Side-chain replacements in a minibinder against a bacterial DUF721 protein

The starting design was a 91-residue minibinder that lay along the N-terminal segment of its target, a bacterial DUF721 domain-containing protein. The structures and binding effects described here were computed, never measured.

Target: MTKPRTSTTRELFGIIGKFPNASKIQAQWNAYFKKEGIDAFMDRYKTSVENLPERLSEMFHFDRRMYLVGSDLQEAIIPLLDELDEMAQNKGKVNVILNRKGVFSGKYEVDLSAKKLLS

Starting binder: QRYRENEEIDESMQRLLKKIEKLLEKLKKKGNLTSSKVIEALREFLANQPGADEIGPSEPNDDDDDGEIVFGEVLVDFKGKKYWIYFEIEQ

Structure prediction before any mutation:
Amino acid sequence: MTKPRTSTTRELFGIIGKFPNASKIQAQWNAYFKKEGIDAFMDRYKTSVENLPERLSEMFHFDRRMYLVGSDLQEAIIPLLDELDEMAQNKGKVNVILNRKGVFSGKYEVDLSAKKLLS
Amino acid sequence: QRYRENEEIDESMQRLLKKIEKLLEKLKKKGNLTSSKVIEALREFLANQPGADEIGPSEPNDDDDDGEIVFGEVLVDFKGKKYWIYFEIEQ
């Protein structure tokens, strides 16, 4: 499918950091959005520990709703967040970041599927 | 949030999207695509389009780009209105 789409109200999601199957995760999330009629898009953003602050600044300025965080960044991102859920605090790792009007909450979730995280 | 239909767009934006579609079809025929390659081609194309300004977002991640579908997005200010333009290309 090569037809481009546009929206001024689309919700944005991102994958940052290393995942064994990042492109497959992205495809599964975007397929879920289509199936459920959700006006959203999952992208992959090149990210290192060095540019984590820039990625979070973009999360704020572009109003990205959520990041899935790969293993190489899960500890390093914690000092940049405003809140941690109990599981993230216990594990010392974050694999999900939620952005609520610039308040960044870190979570550790067992299941990173769109169905689980958006239901 | 429930999916919203594409907003009603004027004729000039419709023409821009048609041109982008043709670019994407050309790139698909070349094969061996990555998100970076498509986005760089889009940025070059948009830089030459009257009324198109400001292009985001972050640099795409190609490190694990071995899937059958290439995804990406750009933010375009076109004639004073911001549009997220996104694509998915099966290869």

The binder's first helix covered target Thr2 to Thr6, its third strand paired with target Arg5 and Ser7, and an acidic loop ran past target Arg44 to Lys46. Each variant was made from the best design so far, called the reference.

The first variant was N61D/Y86E. Binder Asn61 had made backbone hydrogen bonds with target Arg44, while binder Tyr86 lay against target Arg5, Arg10 and Phe41. The predicted hold on the target tightened, and this became the reference. Asp61 kept the old contacts, and Glu86 formed salt bridges with both arginines. Charge complementarity probably helped, though neither replacement was tested alone.

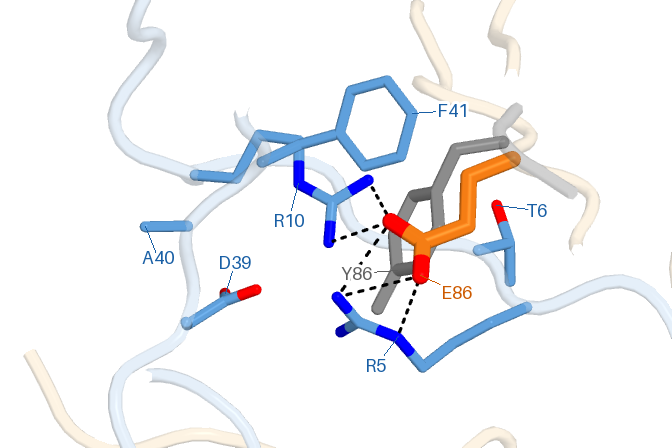
Y86E near target Arg5, Arg10 and Phe41, with the old side chain gray, the new one orange and target residues blue. In every panel, a dashed line is a polar contact in that particular model; some don't hold up in repeat predictions, and the text doesn't count them.

F71P replaced a second-strand ring resting on target Gln26, Ala27, Asn30 and Phe41. It was predicted to make the design bind worse. Proline only grazed Gln26 and Phe41, and its missing backbone NH may also have suited the strand poorly.

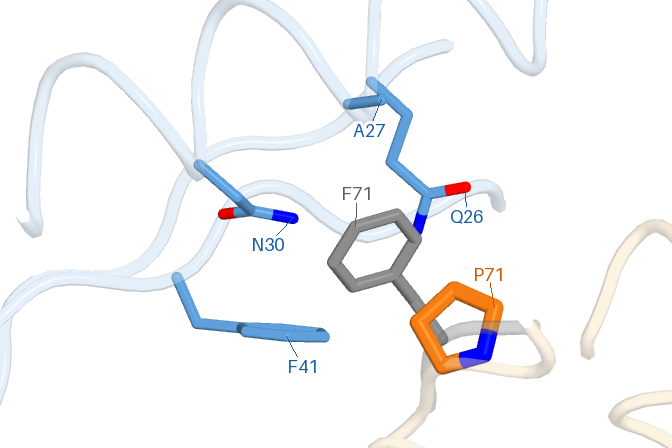
F71P beside target Gln26, Ala27, Asn30 and Phe41.

K82Y changed a third-strand lysine that brushed target Thr8. The modelled variant looked neither better nor worse, and the reference stayed. Tyrosine made equally little contact, suggesting a peripheral position.

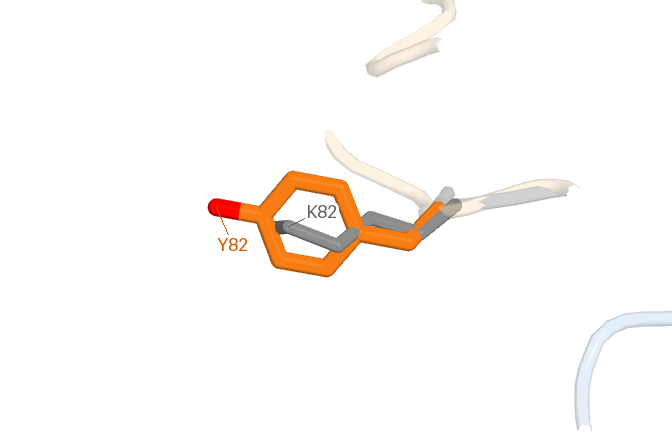
K82Y, with no target residue close enough to draw.

In E25R/Y83M, the binder's helical Glu25 had scarcely reached target Thr2, while Tyr83 rested on target Thr8. Predicted affinity was lower. Arg25 remained marginal, and Met83 lay against target Thr6 instead. Losing the ring on Thr8 was a plausible cause, though not an isolated one.

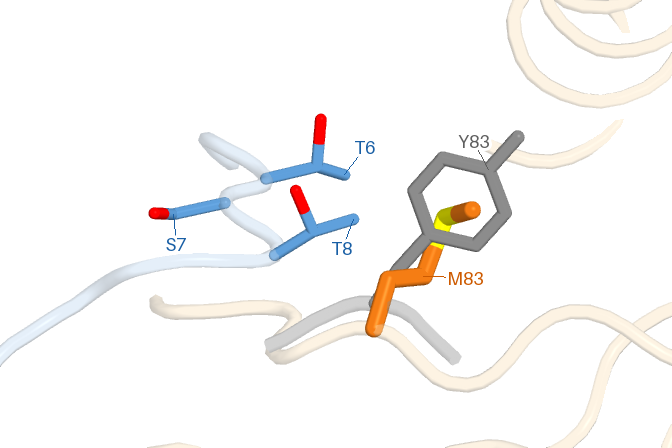
Y83M near target Thr6, Ser7 and Thr8.

K28R/E73R altered binder Lys28, which touched target Thr2, and Glu73, which bridged to target Arg10 despite the nearby target Asp43. The modelled complex was far weaker. Arg28 had no lasting contact. Arg73 paired with Asp43 but lost the Arg10 bridge and approached target Arg64, so a positive charge probably fitted badly here.

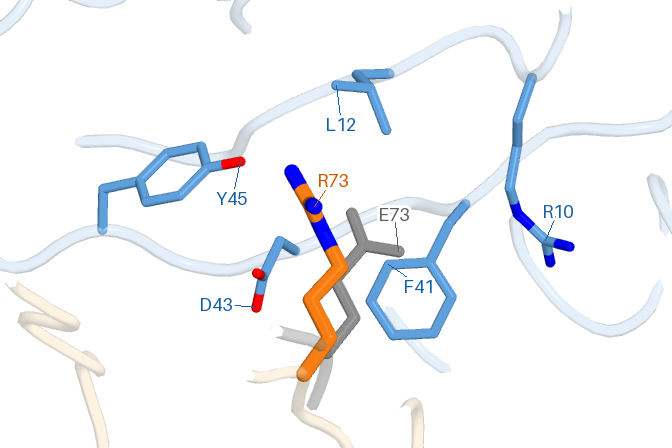
E73R among target Arg10, Leu12, Phe41, Asp43 and Tyr45.

Q1N/S58M changed binder Gln1, marginally near target Ile38, and loop residue Ser58, hydrogen-bonded to target Arg55, Glu58 and Arg64. The computed hold loosened. Neither new residue kept a steady contact, and methionine's inability to replace the hydroxyl's bonds was the likelier cause.

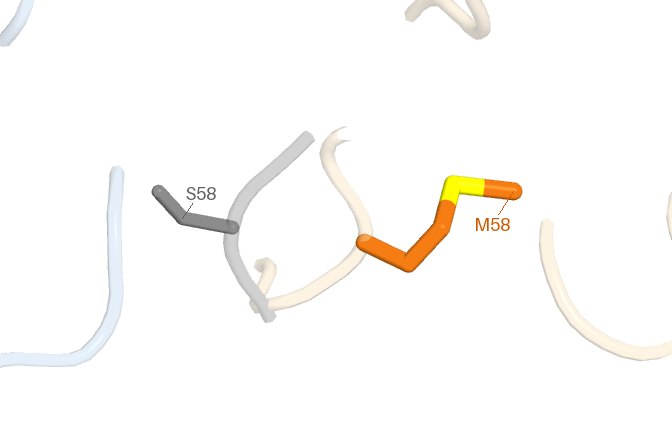
S58M, with the old binder laid onto the new pose and no target residue close enough to draw.

I85G removed a third-strand side chain that lightly touched target Pro4, Arg5 and Thr6. The design was expected to bind worse. Glycine made no stable contact, and binder helix contacts with target Thr2 and Lys3 disappeared. Isoleucine may have been supporting the binder's own fold.

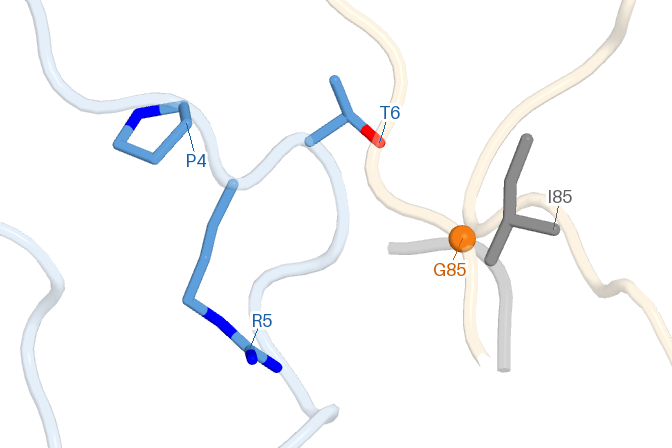
I85G beside target Pro4, Arg5 and Thr6.

P60F replaced a loop proline that skimmed target Arg44 and Lys46. This variant looked like a worse binder in the prediction. Phenylalanine added no real contact, while binder Ser58 lost target Tyr45 and Arg55, perhaps because proline had shaped the loop.

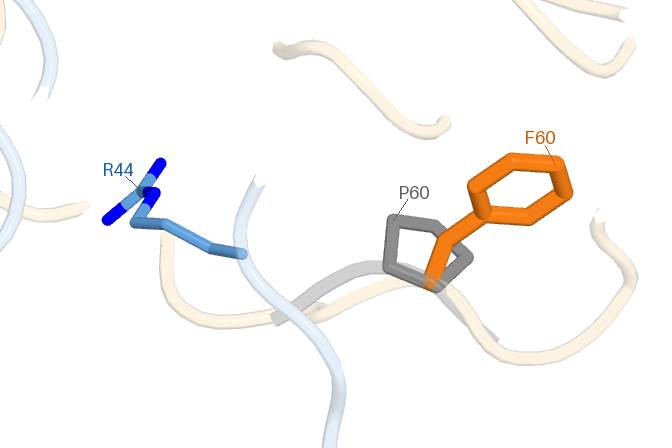
P60F near target Arg44.

In D61Y/D63K, binder Asp61 had hydrogen-bonded to target Arg44, and Asp63 had bridged to target Lys18 and Lys46. Computed affinity fell. Tyr61 touched only target Tyr45, and Lys63 held nothing steadily, consistent with this basic patch preferring acidic partners.

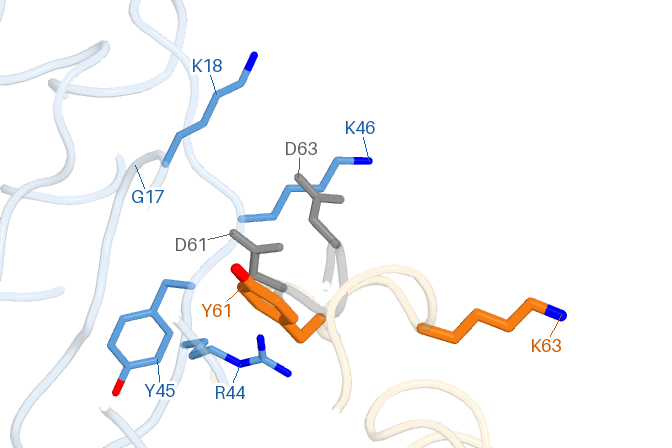
D61Y/D63K near target Lys18, Arg44, Tyr45 and Lys46.

G56H added a side chain in the first strand, where glycine had hardly met target Phe62. The predicted complex was tighter, and this became the reference. His56 itself made no steady contact, although neighbouring binder Ile55 now rested on Phe62. Any benefit seemed indirect and was not clearly explained by the contacts.

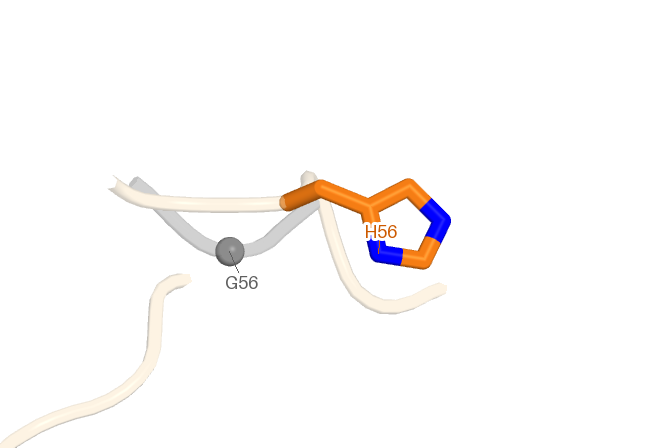
G56H, with no target residue close enough to draw.

W84R/E86H changed the pairing strand. Binder Trp84 had made backbone bonds to target Thr6 and Ser7 and lain against target Arg10 and Leu12, while Glu86 bridged to target Arg5 and Arg10. The predicted hold loosened greatly. The pose shifted, Arg84 bonded to the target backbone at Ser7, Arg10 and Phe62, and His86 formed no salt bridges. Trading a large ring and an acid for a cation and a histidine probably clashed with this arginine-rich surface.

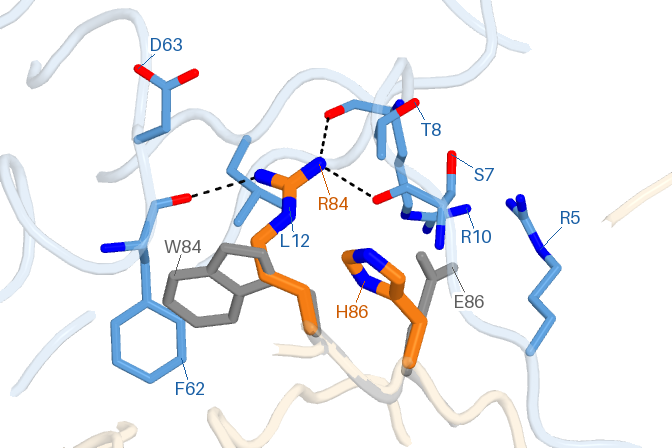
W84R/E86H near target Arg5, Ser7, Arg10, Leu12 and Phe62, with the old binder laid onto the new pose.

S58K/F71T replaced binder Ser58, then bonded to target Glu58 and Arg64, and Phe71, still lying on the target helix around Asn30. The pair was predicted to worsen binding. Lys58 bridged to target Asp43, but Thr71 barely reached target Gln26 and Phe41. Either the lost serine bonds or threonine's short reach could have been responsible.

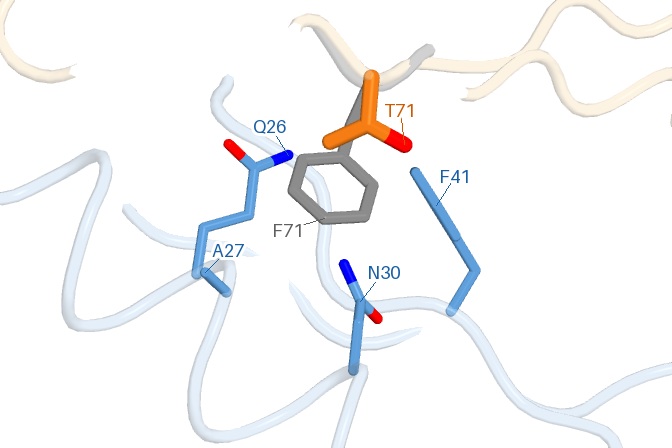
F71T beside target Gln26, Ala27, Asn30 and Phe41.

E5N changed a binder loop residue with no lasting target contact. The computed variant looked about as good as the reference, which was retained. Asparagine also stayed clear of the target, so the charge apparently mattered little.

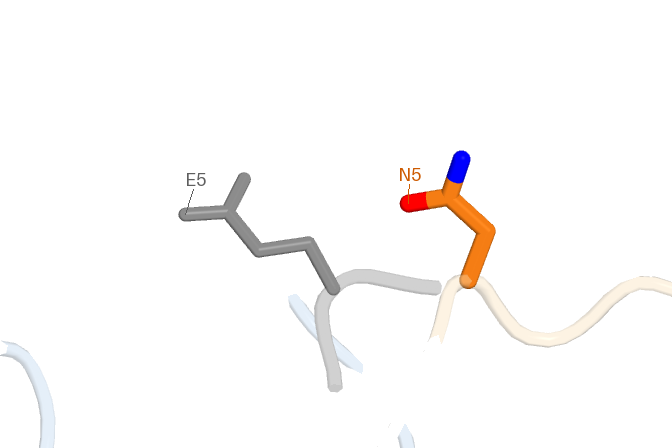
E5N, with the old binder laid onto the new pose and no target residue close enough to draw.

D64G/E88L removed two binder acids: Asp64, which contacted target Ala22 and bridged to target Arg44, and Glu88, which bridged to target Lys34. Expected affinity was lower. Gly64 only skirted its old partners, and Leu88 grazed target Met1 and Thr2. The lost charge pairs were the likely reason.

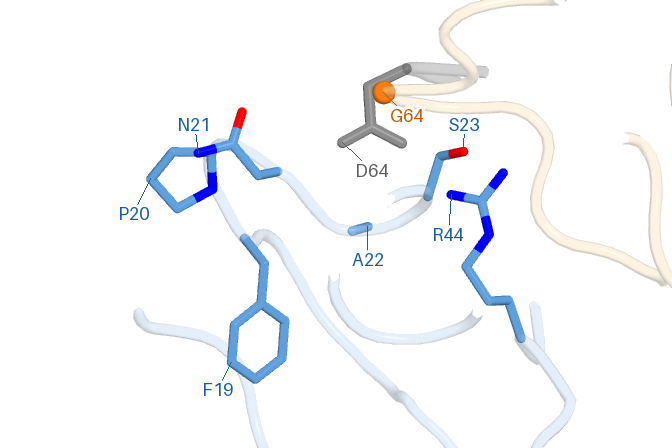
D64G near target Ala22, Ser23 and Arg44.

E5P/E86H combined the non-contacting binder Glu5 with Glu86, the partner of target Arg5 and Arg10. The modelled complex was weaker. Pro5 made no steady contact, and His86 hydrogen-bonded to both arginines without salt bridges. This pointed to the value of a negative charge at 86, although proline could have contributed.

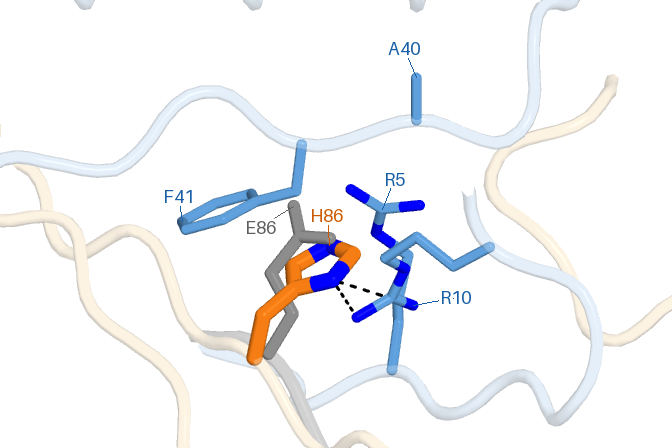
E86H among target Arg5, Arg10, Ala40 and Phe41.

L75V shortened a second-strand side chain lying against target Phe62. The predicted hold loosened. Valine hardly reached the ring, suggesting that this hydrophobic contact needed leucine's length.

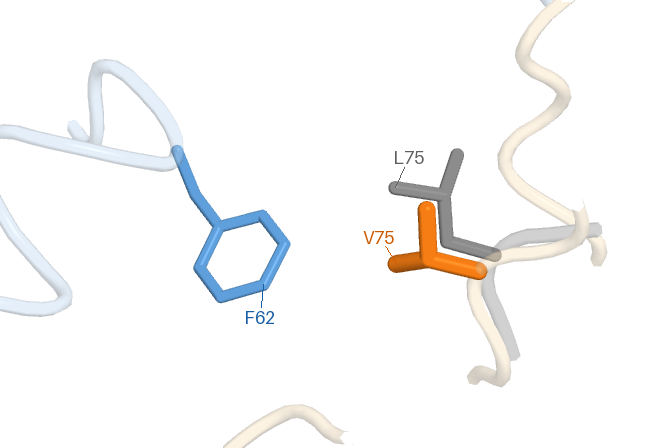
L75V beside target Phe62.

E5D shortened binder Glu5, which had no regular partner on the target. It made no appreciable difference to predicted binding and was not carried forward. Aspartate likewise found no partner, as expected away from the interface.

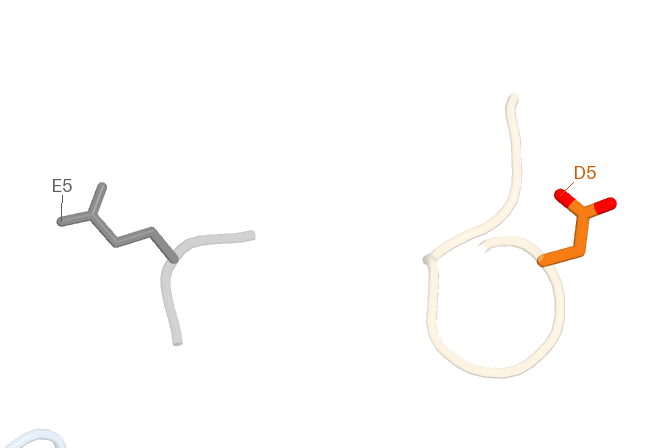
E5D, with the old binder laid onto the new pose and no target residue close enough to draw.

P57E/F71Q replaced binder Pro57, which lacked steady contacts, and Phe71, on target Gln26, Ala27, Asn30 and Phe41. The modelled variant looked like a better binder and became the reference. Gln71 hydrogen-bonded to Asn30, a bond that proline and threonine had not made. Glu57 contacted nothing steadily, but binder His56 now engaged target Phe62 and Arg64, and binder Ser58 switched to target Asp43. The gain could have come from the amide, the rearrangement around position 57, or both.

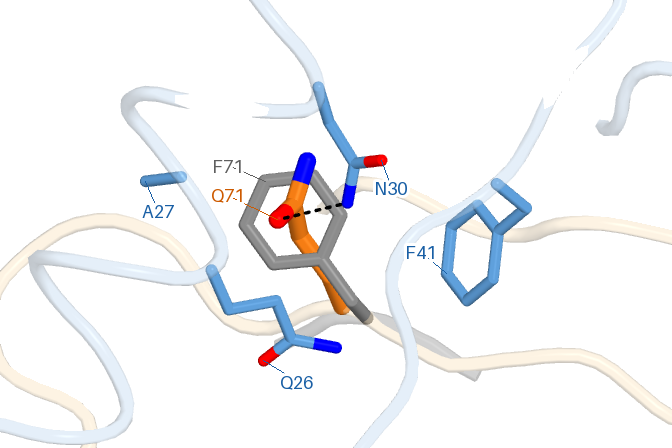
F71Q beside target Gln26, Ala27, Asn30 and Phe41.

That design, carrying G56H/P57E/N61D/F71Q/Y86E, was the best overall and was predicted to bind far better than the start, with a confidently modelled interface.

Final binder: QRYRENEEIDESMQRLLKKIEKLLEKLKKKGNLTSSKVIEALREFLANQPGADEIHESEPDDDDDDGEIVQGEVLVDFKGKKYWIEFEIEQ

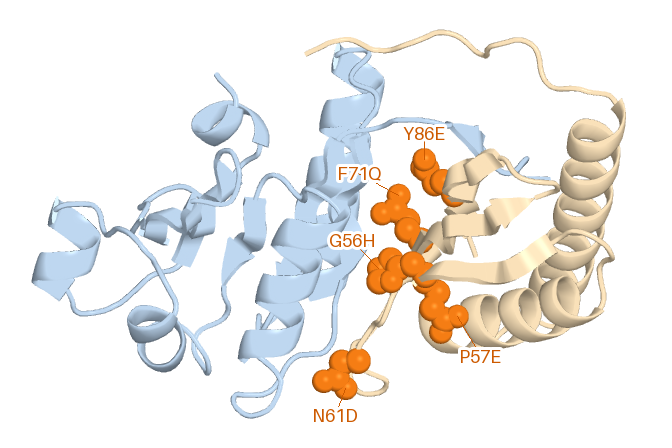
The final complex, with the target pale blue, the binder pale orange and side chains differing from the start as orange spheres.

Overall, the predictions favored a binder strand paired with target Arg5 to Ser7, carrying Trp84 against target Arg10 and Leu12 and Tyr83 on target Thr8. They favored acids facing the target's basic residues: binder Glu73 and Glu86 at the Arg5 and Arg10 patch, Glu88 at Lys34, and the loop aspartates near Lys18, Arg44 and Lys46. Binder position 75 did better with leucine's reach to target Phe62, 71 accommodated an amide reaching target Asn30, and 58 seemed to suit a small hydroxyl. Much of this evidence came from paired replacements. Among single ones, histidine beat glycine at 56, while Pro60 and Ile85 were worth keeping despite little direct contact. The predictions argued against cations at binder positions 63, 73 and 84, against stripping interface acids, and against proline at 71 or glycine at 85.